The target is the UPF0538 protein C2orf76 homolog. Its binding site combines a proline-rich loop and helix with a more polar stretch of strand and loop.

Target sequence: MAPEEVTITVRLIRSFEHRNFKPVVYHGVNLDQTVKEFIIFLKQDVPLRTSLPPPFRNYKYDTLKIIHQAHKSKTNELVLSLEDDDRLLLKEDSTLKAAGIASETEIAFFCEEDYKNYKANPISSW

Starting design, a 69-residue minibinder: SMEAMRYKQYLLSLVEELREFLREEDPSPHDVRMHIDFAIENIEEMFEQFPDEPDEEMERILRELKRMQ

All structures and outcomes here are computed, not measured, and real binding may differ.

The proline-rich patch spans target T50 to R57, and the polar stretch spans R14 to N20. Two binder helices face them. All mutations are in the binder, and each round is compared with the working design, the best variant so far.

## Round 1: R6Y and F21Y

The R6Y/F21Y variant is predicted to be less able to bind the target and is set aside. In binder helix 1, R6 forms a salt bridge with target E17, and F21 rests against target P54. The variant cannot be placed reliably, so the lost charge and the added hydroxyl near the proline are only possible causes.

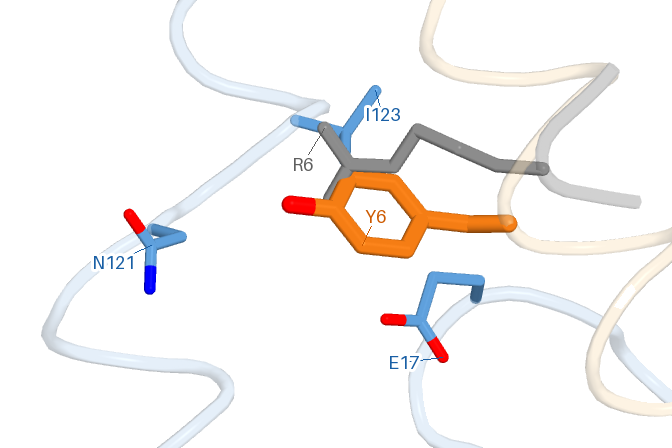
R6Y near target E17, N121 and I123, with the old side chain gray, the new one orange and target residues blue. Each close-up shows one of several predicted models, with close polar atoms joined by dashes; the description keeps to bonds found in a majority of the models.

## Round 2: F21L and M34A

Predicted binding after F21L and M34A is far worse than that of the working design. The mutations remove the ring on target P54 and the helix 2 methionine that lies along target S51, L52 and P53. Lost nonpolar packing is a plausible cause, although the new geometry is uncertain.

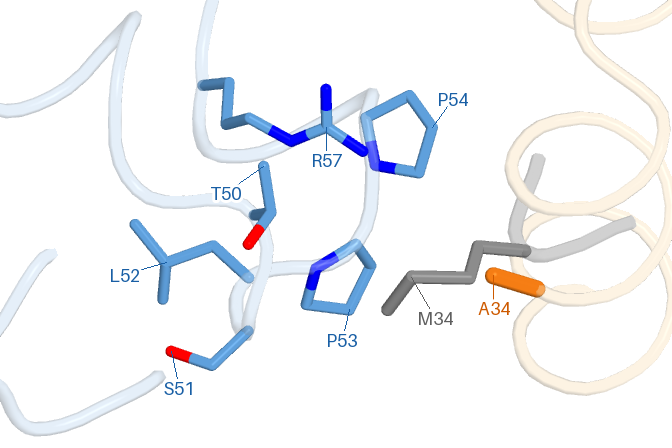
M34A with target T50 to P54 and R57.

## Round 3: L14G and F38W

Modeling suggests that, with L14G and F38W, the binder loses affinity. Beforehand, binder L14 only grazes target R14, while F38 in helix 2 sits among target N20, P53, P55 and F56. No dependable arrangement emerges for the variant. Tryptophan may fit this space poorly, and glycine may destabilize helix 1.

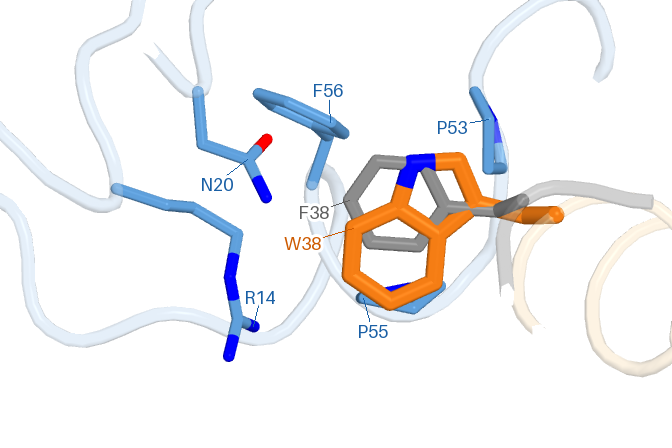
F38W with target R14, N20, P53, P55 and F56.

## Round 4: R6Q and Y10N

The R6Q/Y10N variant is expected to bind less tightly than the working design. Binder Y10 lies against target S15, H18 and N20 and hydrogen bonds to N20. The new contacts are unresolved, but asparagine is probably too short to cover that surface, and neutral glutamine cannot keep the salt bridge to target E17.

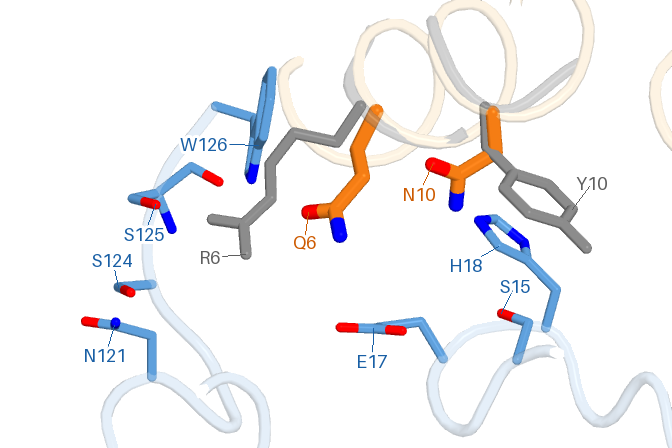
Y10N and R6Q with target residues including S15, E17 and H18.

## Round 5: R6K and Y7H

Under R6K and Y7H, the modeled interface becomes neither clearly stronger nor weaker, and the starting design is kept. Binder K6 preserves the salt bridge to target E17, and H7 leans on target H18 as the tyrosine does. A positive charge and a ring appear sufficient here. Binder Y10 adds a hydrogen bond to target R14 without evident net benefit.

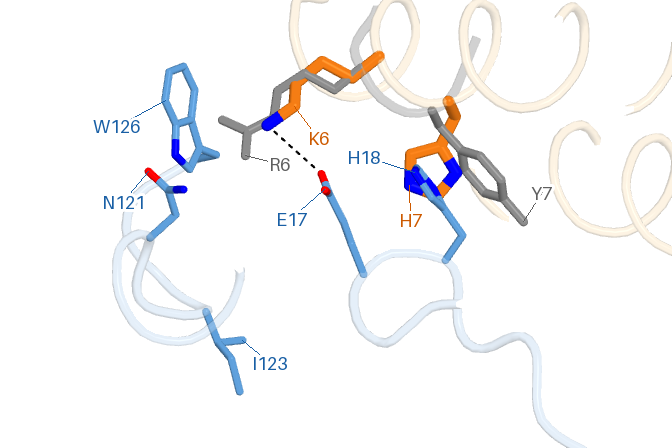
R6K and Y7H with target residues including E17 and H18.

## Round 6: H35D and F38L

Together, H35D and F38L severely hurt predicted binding. Binder H35 covers target P54 and P55, one helical turn from F38. The variant's placement is uncertain, but putting a charge beside nonpolar prolines while removing both rings plausibly disrupts this packing.

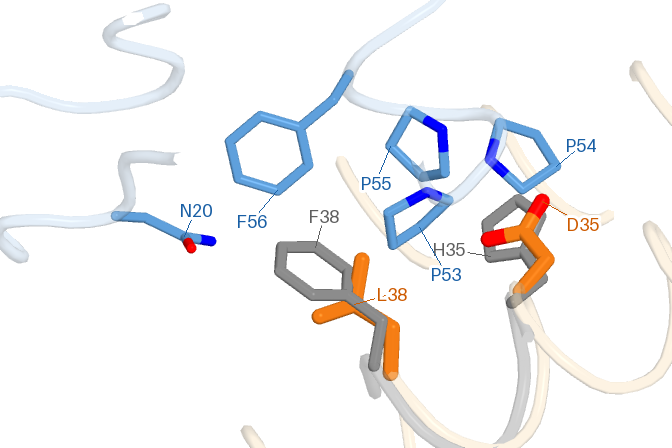
F38L and H35D with target N20 and P53 to F56.

## Round 7: E3R and A39L

E3R and A39L are predicted to leave the binder better able to bind, and both enter the working design. Binder position 3 gives up its contact with target I123, and neither R3 nor L39 steadily touches the target, just as A39 does not. Binder R6 gains packing against target E17, but the contacts do not clearly explain the improvement.

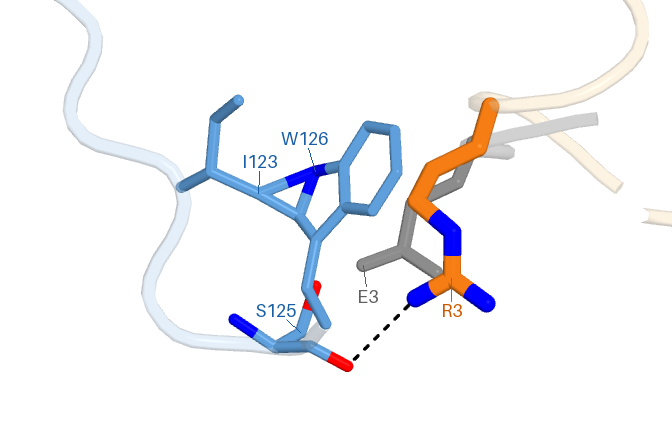
E3R with target I123, S125 and W126.

## Round 8: H30N and E48R

Computed binding after H30N and E48R is better than that of the working design, so both are carried forward. Binder H30 hydrogen bonds to the backbone of target T50, whereas N30 merely brushes that residue. Position 48 has no lasting target contact in either form. Binder M34 and F38 lose packing against target S51 and P53, respectively, leaving the gain unexplained.

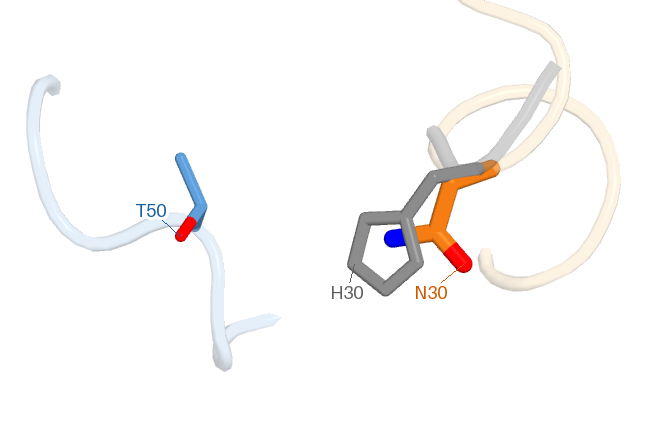
H30N with target T50.

## Round 9: Y7T and F38M

Modeling suggests that Y7T and F38M cost the binder affinity. Binder T7 scarcely reaches target H18. M38 keeps target P55 and F56 but trades N20 for P53, while binder H35 loses target P54 and binder N42 loses its hydrogen bond to target N20. The original rings seem to support the interface better, though their contributions cannot be separated.

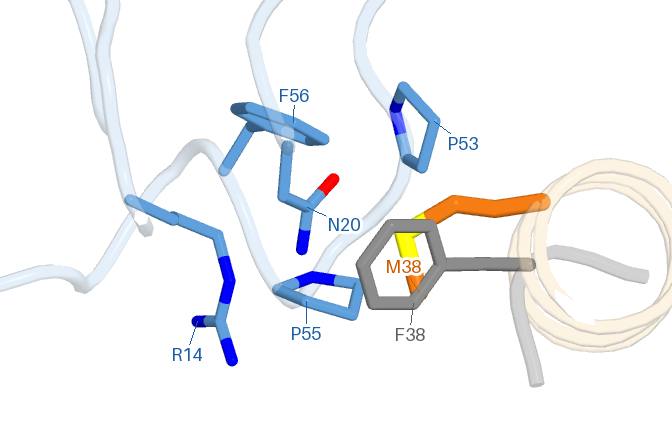
F38M with target R14, N20, P53, P55 and F56.

## Round 10: Y7F and H35F

The Y7F/H35F variant is expected to bind about as tightly as the working design and is not adopted. Binder F7 still meets target H18, F35 still covers target P54 and P55, and R3 picks up target S124. Ring packing probably matters more than polar groups at both mutated positions.

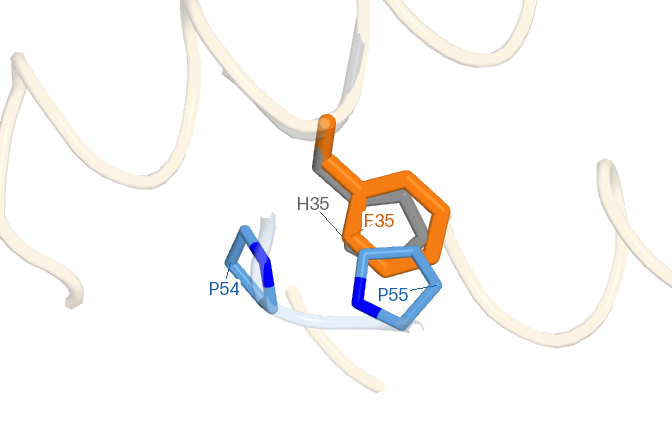
H35F with target P54 and P55.

## Round 11: F21A and N42F

Under F21A and N42F, the predicted interface becomes much weaker. Binder A21 no longer reaches target P54. F42 lies against target H18 and N20 but lacks the asparagine's hydrogen bond to N20. The new packing apparently cannot make up for what is lost.

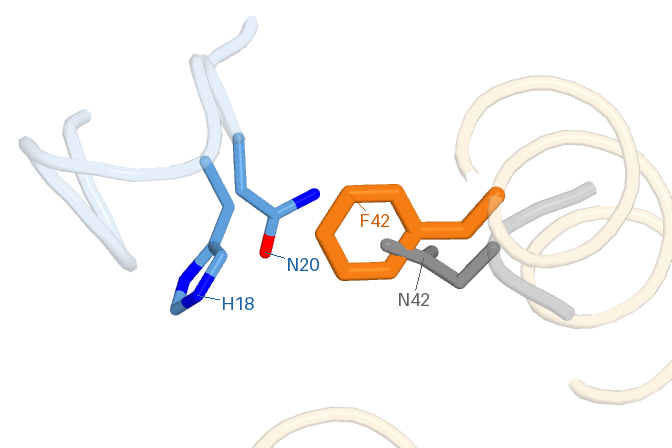
N42F with target H18 and N20.

## Round 12: L11I and D31S

L11I and D31S help predicted binding and join the working design. Binder D31 touches target P54 and forms a salt bridge with target R57, whereas S31 hydrogen bonds to R57. Position 11 makes no steady target contact before or after, but binder L14 now settles against target P55. A small neutral residue may suit the edge of the proline patch, or I11 may adjust helix packing.

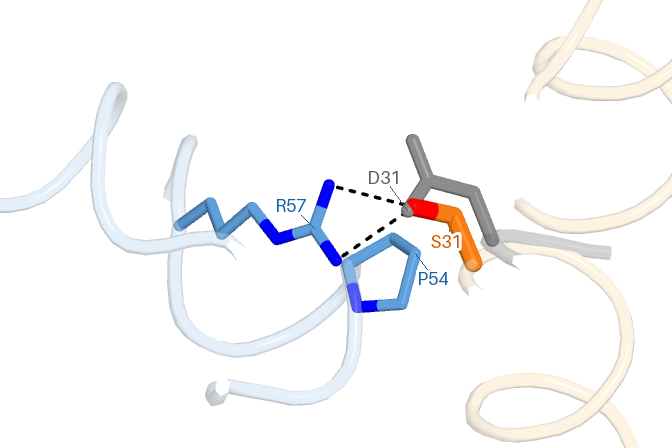
D31S with target P54 and R57.

## Round 13: F21Q and H35R

The F21Q/H35R variant is predicted to be far less able to bind. Binder position 21 loses its hold on target P54, and R35 keeps P54 but loses P55. Flexible polar side chains seem to be poor substitutes for flat rings against these prolines.

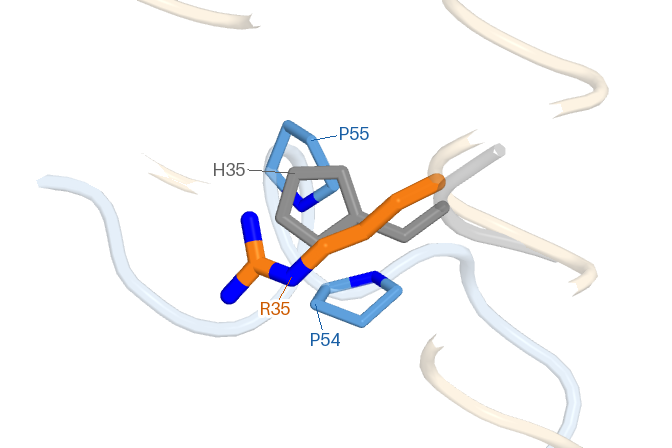
H35R with target P54 and P55.

## Round 14: F21I and N42Y

Modeled binding after F21I and N42Y falls far below that of the working design. The variant has no trustworthy bound geometry. Branched isoleucine may fail to cover target P54 as phenylalanine does, and tyrosine may be too large to reproduce the hydrogen bond to target N20.

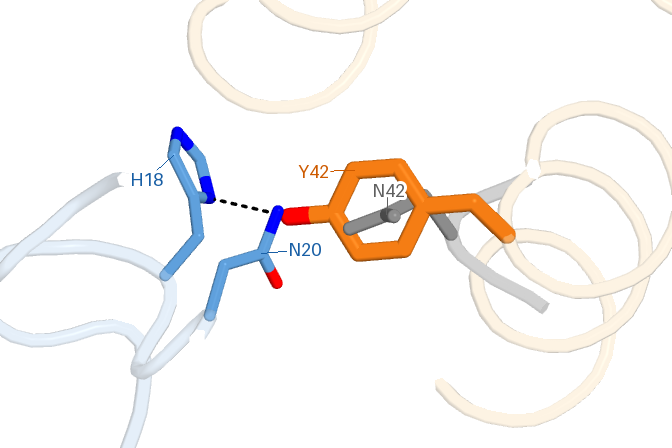
N42Y with target H18 and N20.

## Round 15: F38A and N42S

Modeling indicates a large loss of affinity with F38A and N42S. Binder A38 touches only target P53 in place of N20, P55 and F56, while S42 loses the hydrogen bond to N20 and L14 leaves P55. Binder M34 gains target T50 and binder E41 forms a salt bridge with target K22, but these apparently cannot offset the smaller side chains.

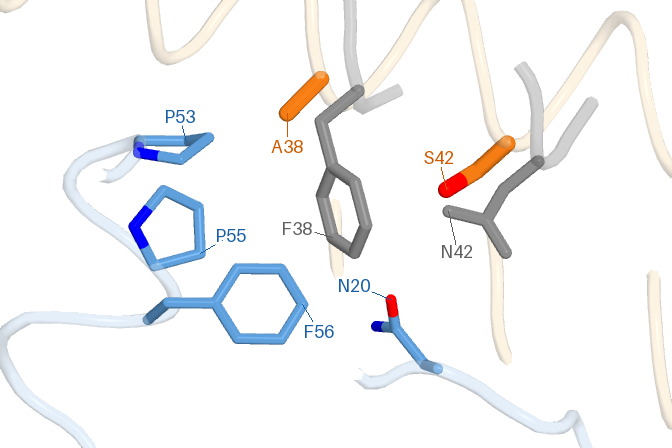
F38A and N42S with target N20, P53, P55 and F56.

## Round 16: Y7F and E24K

The Y7F/E24K variant is expected to bind about as tightly as the working design, which is retained. Binder F7 keeps the contact with target H18, again suggesting that the hydroxyl is dispensable. Loop position 24 makes no steady target contact with either charge, and binder L14 loses target P55 at no clear cost.

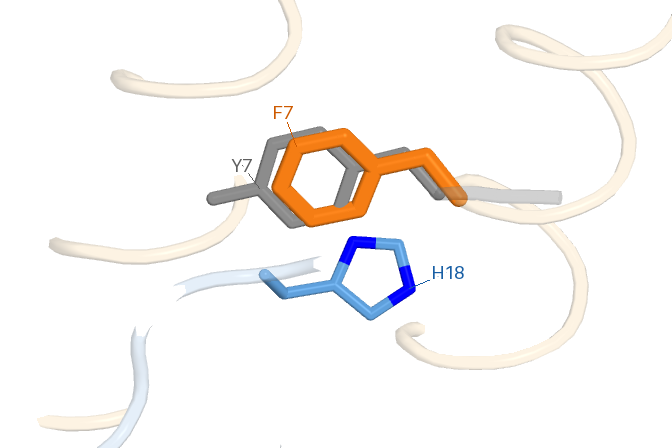
Y7F with target H18.

## Final design and target preferences

The best design comes from round 12 and carries E3R, L11I, H30N, D31S, A39L and E48R. It is predicted to bind far better than the starting design, and its interface is modeled with confidence.

Final sequence: SMRAMRYKQYILSLVEELREFLREEDPSPNSVRMHIDFLIENIEEMFRQFPDEPDEEMERILRELKRMQ

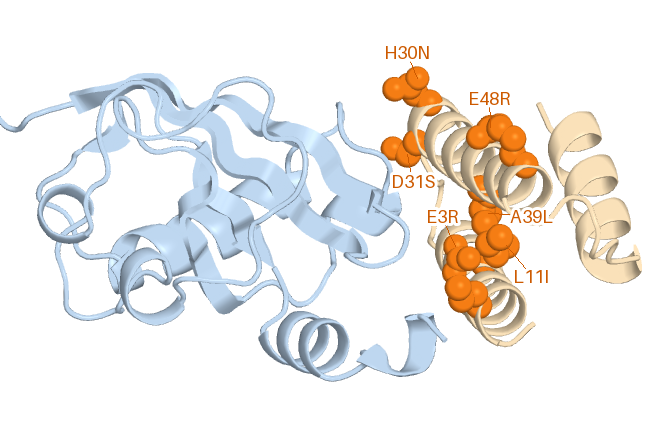
The final complex, with the target pale blue, the binder pale orange and side chains that differ from the start as orange spheres.

Because the mutations come in pairs, preferences at single positions are inferences. At the proline-rich patch, the predictions favor broad, mostly nonpolar coverage: binder F21 on target P54, M34 along target S51 to P53, histidine or phenylalanine at 35 over target P54 and P55, and F38 against target N20, P55 and F56. At the edge, they favor binder S31 hydrogen bonding to target R57, tested only together with I11.

Along the polar stretch, the favored designs keep binder Y10 and N42 hydrogen bonded to target N20, and binder E17 paired with target R14. They have arginine or lysine at position 6 for target E17, and a ring at position 7 for target H18. The predictions argue against replacing binder F21 or F38, even with other aromatics, against shortening Y10 or M34, and against charging position 35, neutralizing position 6 or giving up the N42 hydrogen bond.